Minibinder design against the RelE endonuclease

The target was RelE, the mRNA-degrading endonuclease of an Actinomycetes RelBE toxin-antitoxin system.

Target sequence: MSQAYEVRLASPARRDLRSVPPRIVPAIVEFLYGELARNPKRVGKALERELEGYWSARRGPYRIIYRIDDDQLIVLVVNVDHRADVYRPR

Starting binder sequence: MSKVEKVFKKQIEKAKEYYKKKNYPGSFPYGVAFFILKKGNKLIFVYTDDEKGYKKFVKRIDKYIEDGYELYSIDEWLDELDKQ

Structure prediction before any mutation:
């Protein structure tokens, strides 16, 4: 296995995480420091146009926006956005 | 009450308040306790949504602390990152 990337969270992503529902927080954080760190180009897709240089990955209804620095092996997470409130308890 | 137990109960209460605020209809999923354990570059994530099993959960975390891991709640982890 190749070396995992160091994950860093930008200020907007840190603010976003404070608003994630507590029940969902473990899944998001484990994804950021797990699969995203190990396989950032596999788990997401490169964005185009105004967002060129950014990547997007999905964890449930959350979209993770990030950049990849291959020279320093860093994944910079910029946003953790909720696209819709699709988790409705029964 | 240990630090782990206090944070665990706070996380449960935060989850309850969040779902109450969202007008969660008639049922409330139990909250979760979530911690980040750090030793050097190693990160371990532990969580449980079982309120009755929290003593076993706390004992597991205490074992990591005895092994030299630093314990963070998500808020403490984000606060630590904000200092950088």
């Amino acid at each position: 296995m190749s070396q995992a990337y160091e994950v860093r969270l930008a200020s907007p992503a840190r603010r976003d995480l404070r608003s994630v529902p507590p029940r969902i927080v473990p899944a998001i954080v484990e994804f950021l420091y797990g699969e995203l760190a190990r396989n950032p180009k596999r788990v997401g897709k490169a964005l185009e146009r105004e967002l060129e240089g950014y990547w997007s990955a999905r964890r449930g209804p959350y979209r993770i926006i990030y950049r990849i620095d291959d020279d320093q092996l860093i994944v910079l997470v910029v946003n953790v956005d909720h696209r819709a409130d699709v988790y409705r308890p029964r | 009450m240990s630090k782990v137990e206090k944070v665990f109960k706070k996380q449960i209460e935060k989850a309850k308040e969040y779902y109450k605020k969202k007008n969660y209809p008639g049922s409330f999923p139990y909250g979760v306790a979530f911690f980040i354990l750090k030793k050097g570059n190693k990160l371990i994530f532990v969580y449980t949504d079982d309120e009755k099993g929290y003593k076993k959960f706390v004992k597991r975390i205490d074992k990591y602390i005895e092994d030299g891991y630093e314990l963070y709640s998500i808020d403490e982890w984000l606060d630590e990152l904000d200092k950088q």

All structures were modelled, and all effects on binding were predicted from those models rather than measured.

Step 1 changed binder Y to F at position 19, in the first helix, and L to G at position 43, in the second strand. The old residues lay against target R23 and Y33, respectively. Introduced into the binder, the mutations gave a severely compromised predicted affinity. No reliable pose emerged. Glycine offers an aromatic ring no side chain to rest on and may also have weakened the strand.

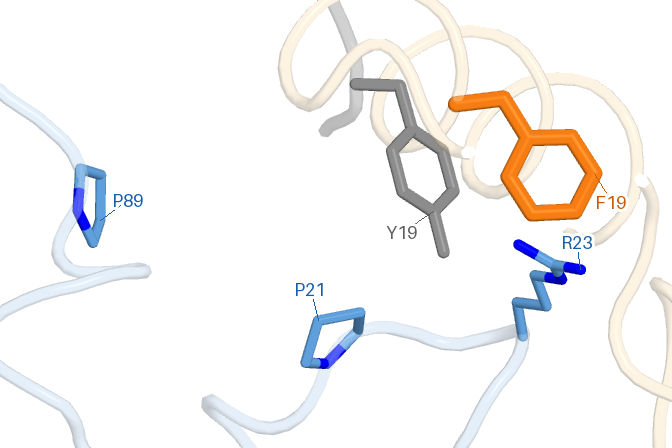
Y to F at position 19 near target P21, R23 and P89, with the old side chain gray, the new one orange and target residues blue. Throughout, dashed lines are the polar contacts of just the one model drawn; the text goes by what most predictions agree on, which may be fewer bonds.

Step 2 changed I to L at position 36, Y to M at 47 and L to I at 81. I36 had grazed target V29, Y47 had covered target P26 and E30, and L81 had met target L9 and R14. Due to these mutations, the modelled interaction was badly undermined. The binder had no convincing placement, so the cause was unclear, although hydrophobicity alone was evidently not enough.

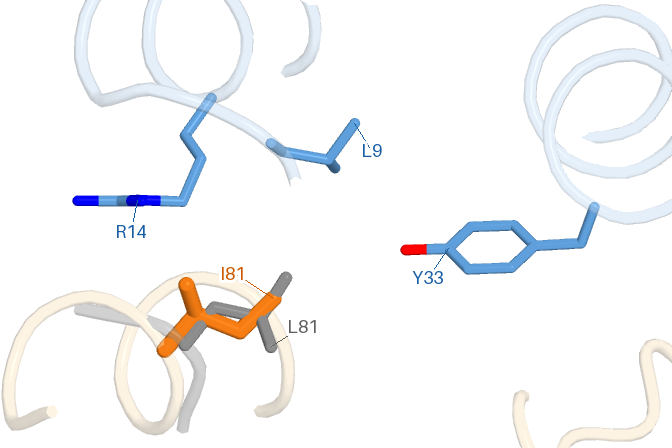
L to I at position 81, with target L9, R14 and Y33.

Step 3 changed V to K at position 7 and A to S at 15, both in the first helix. V7 had no lasting target contact, while A15 touched target P22. Predicted affinity after these mutations was greatly improved, and the variant became the current lead. K7 stayed clear of the target and S15 remained on P22. Elsewhere, the backbone of binder Y30 gained a hydrogen bond to target R23, and binder D75 formed a salt bridge with target R18. The benefit may therefore have been indirect.

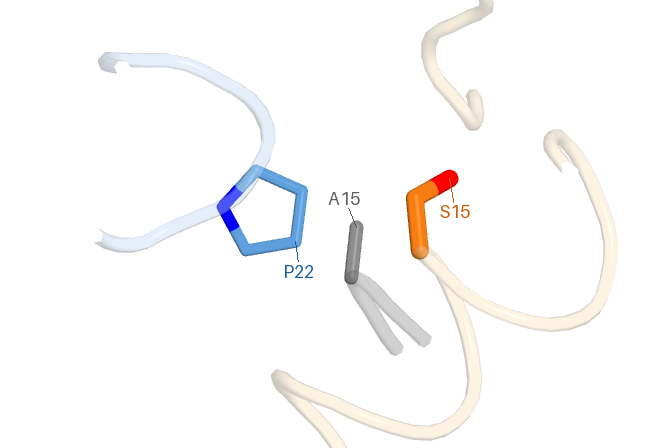
A to S at position 15, beside target P22.

Step 4 changed L to I at position 43, which rested on target Y33, and D to Q at 75, the third-helix partner of target R18. Basically, the pair pushed predicted binding downward. Q75 traded the salt bridge for a hydrogen bond. I43 lost steady contact with Y33, and binder W77 lost its hydrogen bond to that ring. Weaker charge pairing or a looser fit around Y33 could have been responsible.

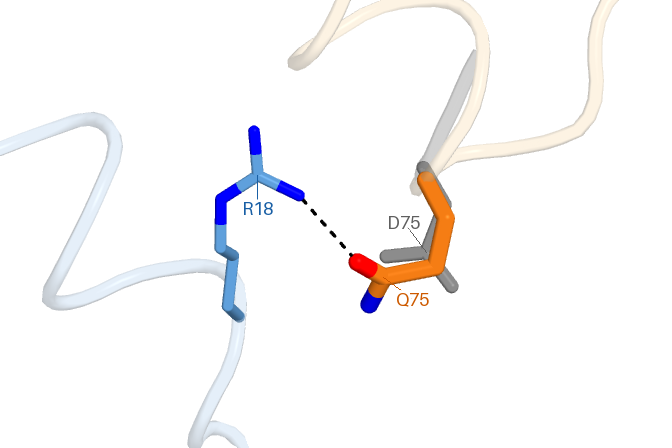
D to Q at position 75, beside target R18.

Step 5 changed Y to F at position 19 and L to T at 43. In the current lead, Y19 lay against target P22 and R23 and hydrogen-bonded to the R23 backbone, while L43 met target Y33. Per the model, the mutations probably lowered affinity sharply. No dependable pose was found. Phenylalanine lacks the hydrogen-bonding hydroxyl, and threonine is shorter and more polar than leucine, so either could have mattered.

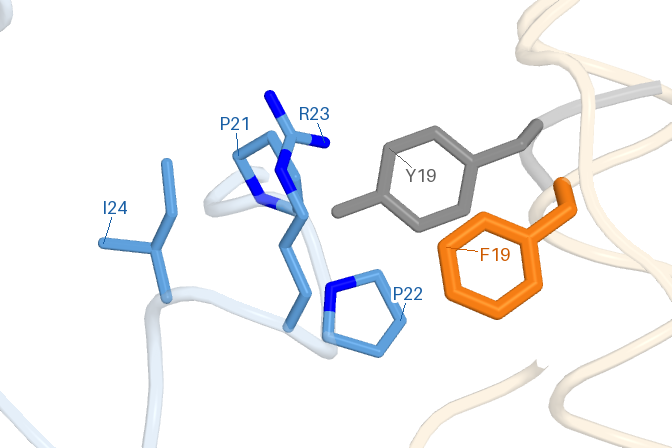
Y to F at position 19, with target P21, P22, R23 and I24.

Step 6 changed F to Y at position 28, a loop residue against target R23, and I to L at 74, a third-helix residue against target V25. Compared with the current lead, the variant was predicted to enhance affinity, and it was carried forward. Y28 only brushed R23, and L74 stayed on V25. The contacts did not explain the gain, though leucine generally suits a helix better than isoleucine.

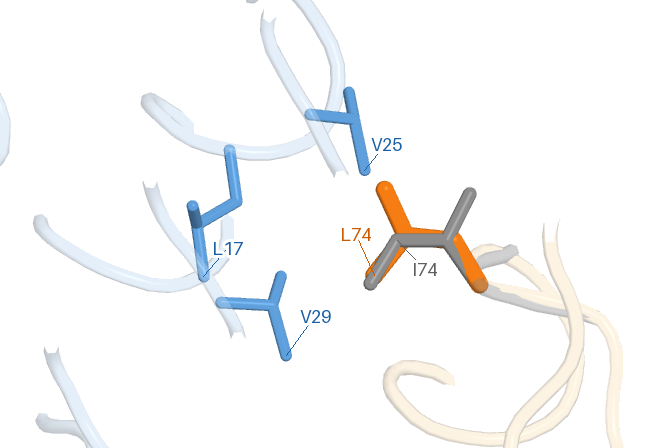
I to L at position 74, with target L17, V25 and V29.

Step 7 changed Y to W at position 18, which covered target P21 and P22, and D to T at 75, which paired with target R18. Introduced into the binder, the mutations left predicted affinity roughly conserved, and the current lead stayed. W18 covered the same prolines, whose rings stack well on aromatic faces, while T75 hardly reached R18. Either the salt bridge was dispensable or the larger ring offset its loss.

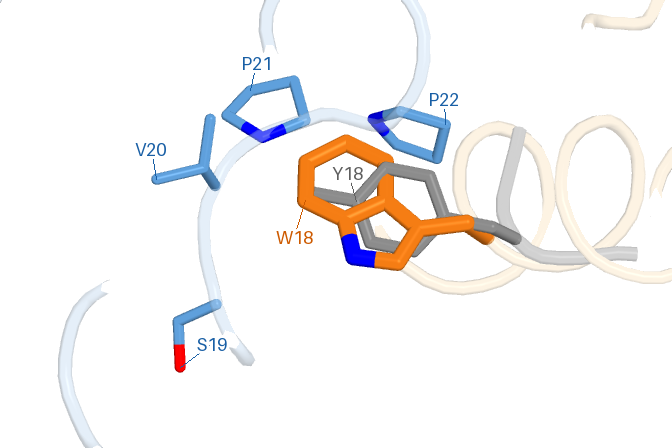
Y to W at position 18, with target S19, V20, P21 and P22.

Step 8 changed three strand residues: F to H at position 34, L to I at 43 and Y to K at 47. F34 had spanned target V25, P26 and V29, L43 had touched target Y33, and Y47 had touched target P26. Due to these mutations, the predicted interaction was heavily undermined. The pose shifted, pulling binder S15 and Y18 off the target's P21–P22 patch. H34 retained only P26, I43 met Y33, and K47 formed a salt bridge with target E30. That charge pair apparently could not repay the lost nonpolar packing.

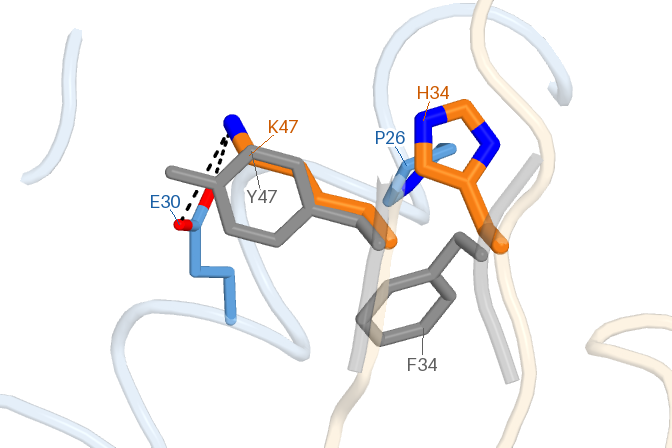
F to H at position 34 and Y to K at 47, near target P26 and E30, with the old binder laid onto the new pose.

Step 9 changed L to F at position 74, on target V25, and D to E at 82, which formed salt bridges with target R14 and R18. Predicted affinity after these mutations was much reduced. F74 reached target L17 and V29 as well as V25, and E82 still touched R14 but kept its salt bridge only with R18. The ring may have crowded the site, or the longer acid may have fitted the arginines less well.

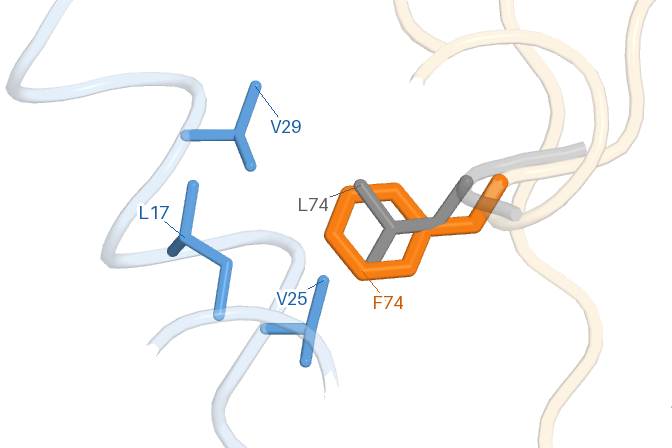
L to F at position 74, with target L17, V25 and V29.

Step 10 changed L to V at position 43 and L to M at 74, where the leucines met target Y33 and V25, respectively. Basically, this pushed predicted binding far downward. M74 added target L17, but V43 no longer held Y33. Binder F45 also let go of target E30, and binder L81 of target L9. Valine was probably too short, though methionine may have shared the cost.

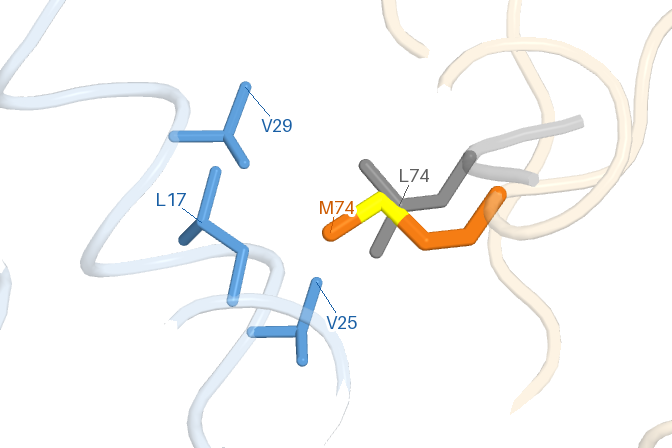
L to M at position 74, with target L17, V25 and V29.

Step 11 changed D to L at position 75 and L to E at 78. D75 had paired with target R18, and L78 had nestled among target R14, L17 and R18. Per the model, the mutations probably lowered affinity greatly, and no trustworthy pose remained. Despite the nearby positive charges, an acid at 78 may have been a poor match for L17 and the arginines' nonpolar stems.

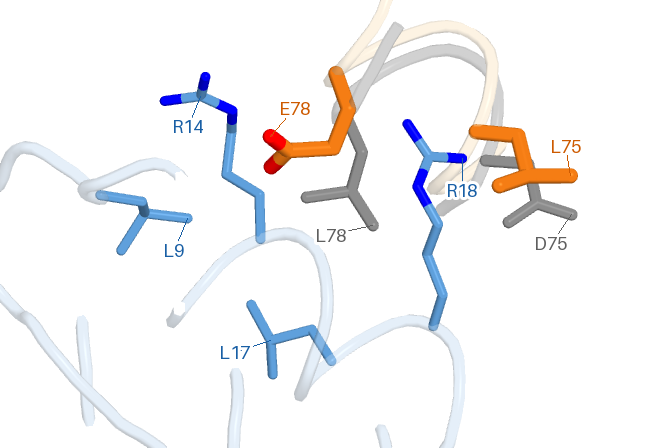
L to E at position 78 and D to L at 75, laid onto the earlier pose near target L9, R14, L17 and R18.

Step 12 changed F to Y at position 45, a second-strand residue against target V29, E30 and Y33, and L to I at 74, against target V25. Compared with the current lead, the variant was predicted to reduce affinity substantially. Both residues kept their partners, so the contacts gave no explanation. Earlier leads had tolerated I74, which hinted that the added hydroxyl at 45 was costly to bury.

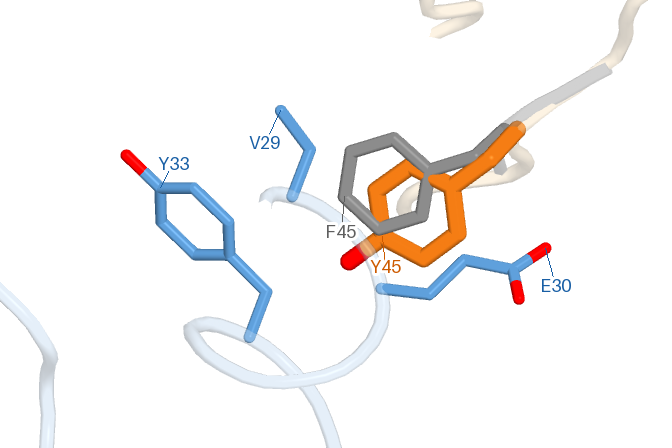
F to Y at position 45, with target V29, E30 and Y33.

Step 13 changed F to M at position 34, on target V25, P26 and V29, and L to F at 78, on target R14, L17 and R18. Introduced into the binder, the pair gave a greatly compromised predicted affinity. The model could not settle on a pose. Losing a flat ring at one site or adding bulk at the other may have spoiled the fit.

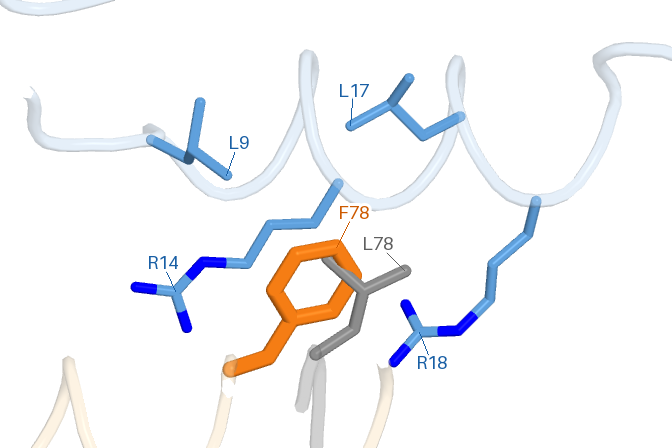
L to F at position 78, with target L9, R14, L17 and R18.

Step 14 changed S to E at position 15, which touched target P22, and Y to V at 18, which touched target P21 and P22. Due to these mutations, the modelled interaction was severely undermined, with no credible pose. The prolines offer a glutamate no charge partner, and valine probably covered them poorly.

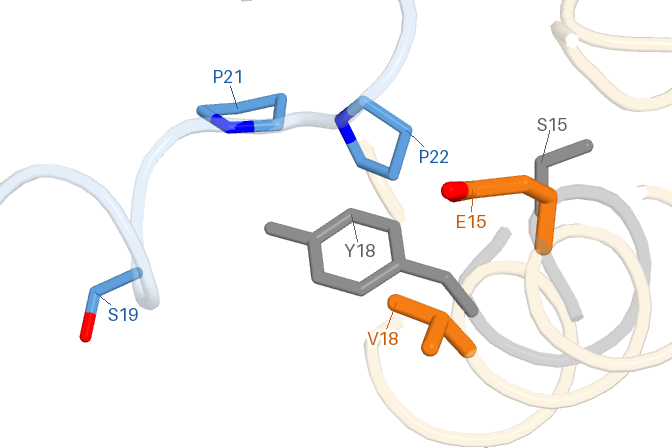
Y to V at position 18 and S to E at 15, with target S19, P21 and P22.

Step 15 changed Y to W at position 18, G to P at 26 and D to T at 75. Y18 had covered target P21 and P22, G26 lay in a loop without steady target contact, and D75 had paired with target R18. Predicted affinity after these mutations was improved, and all three were carried forward. W18 and T75 behaved as in step 7, which differed only by lacking the proline, so the gain pointed to position 26. The proline made no lasting contact itself but may have stiffened the loop, where the backbone of binder P29 gained a hydrogen bond to target R23.

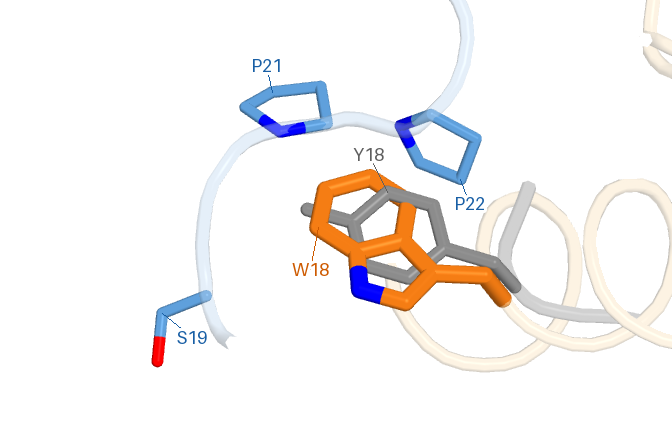
Y to W at position 18, with target S19, P21 and P22.

Step 16 changed N to K at position 41, in a loop, and I to V at 61, in the second helix. Neither old residue had steady target contact. Basically, the mutations moved predicted binding neither way, and they were not kept. The new side chains also stayed off the target, which likely explained the indifference.

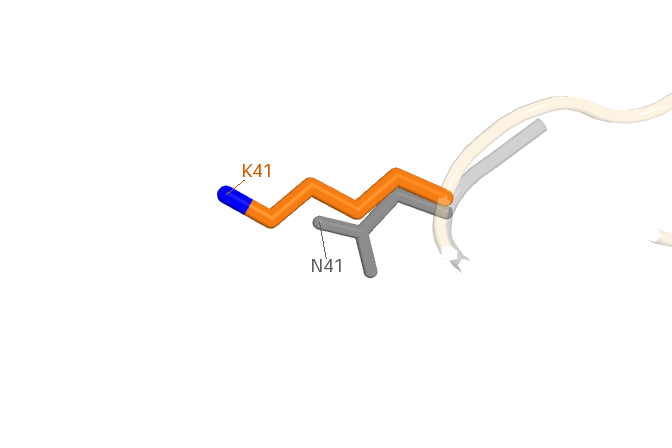
N to K at position 41, with no target residue close enough to be drawn.

Step 17 changed S to T at position 15, V to I at 32 and F to H at 34. S15 had touched target P22, V32 had touched target P22 and R23, and F34 had spanned target V25, P26 and V29. Per the model, the mutations probably lowered affinity steeply, leaving no well-defined pose. Extra bulk may have crowded P22, and polar histidine, as in step 8, may have suited the nonpolar patch poorly.

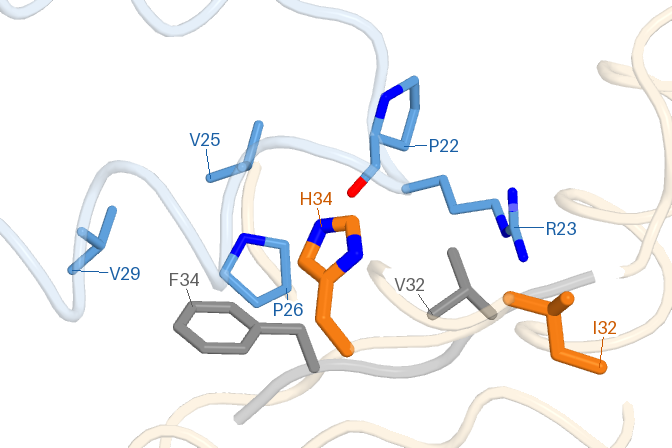
F to H at position 34 and V to I at 32, with target P22, R23, V25, P26 and V29.

The best design overall came from step 15 and included the mutations from steps 3 and 6. It had a confidently modelled interface and was predicted to bind far better than the starting binder.

Final binder sequence: MSKVEKKFKKQIEKSKEWYKKKNYPPSYPYGVAFFILKKGNKLIFVYTDDEKGYKKFVKRIDKYIEDGYELYSLTEWLDELDKQ

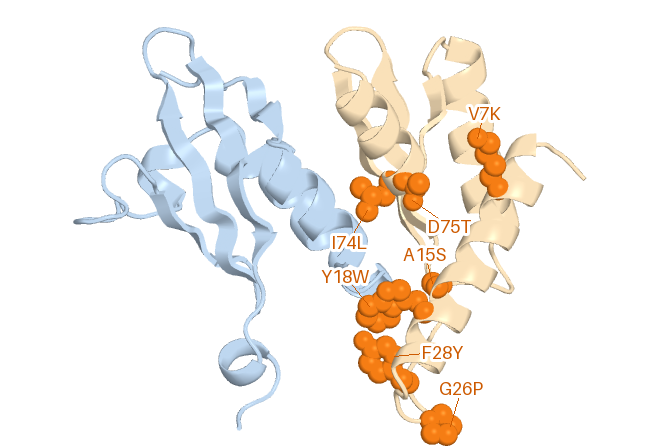
The final complex, with the target pale blue, the binder pale orange and side chains that differ from the start as orange spheres.

The predictions favored a shape-matched nonpolar face with acids alongside. On the binder's strands, that meant F34 and F45 over the target helix from V25 to Y33, Y47 on target P26 and L43 on target Y33, which binder W77 also hydrogen-bonded. In the third helix, it meant leucines at 74, 78 and 81 against target V25, L17 and L9. Binder D79 and D82 paired with target R18, D82 also with target R14, and binder D49 with target R23, while the acid at 75 could be spared in the final design.

Around target P21 to R23, the models favored a small binder residue at 15, a large aromatic at 18, tyrosine at 19 and valine at 32, with proline at 26 in the nearby loop. They disfavored variants that shortened or β-branched position 43, put polar groups at 34, 45 or 78, or enlarged 74 or 78, even when new contacts appeared. Because these mutations always came with others, the individual preferences remained inferences.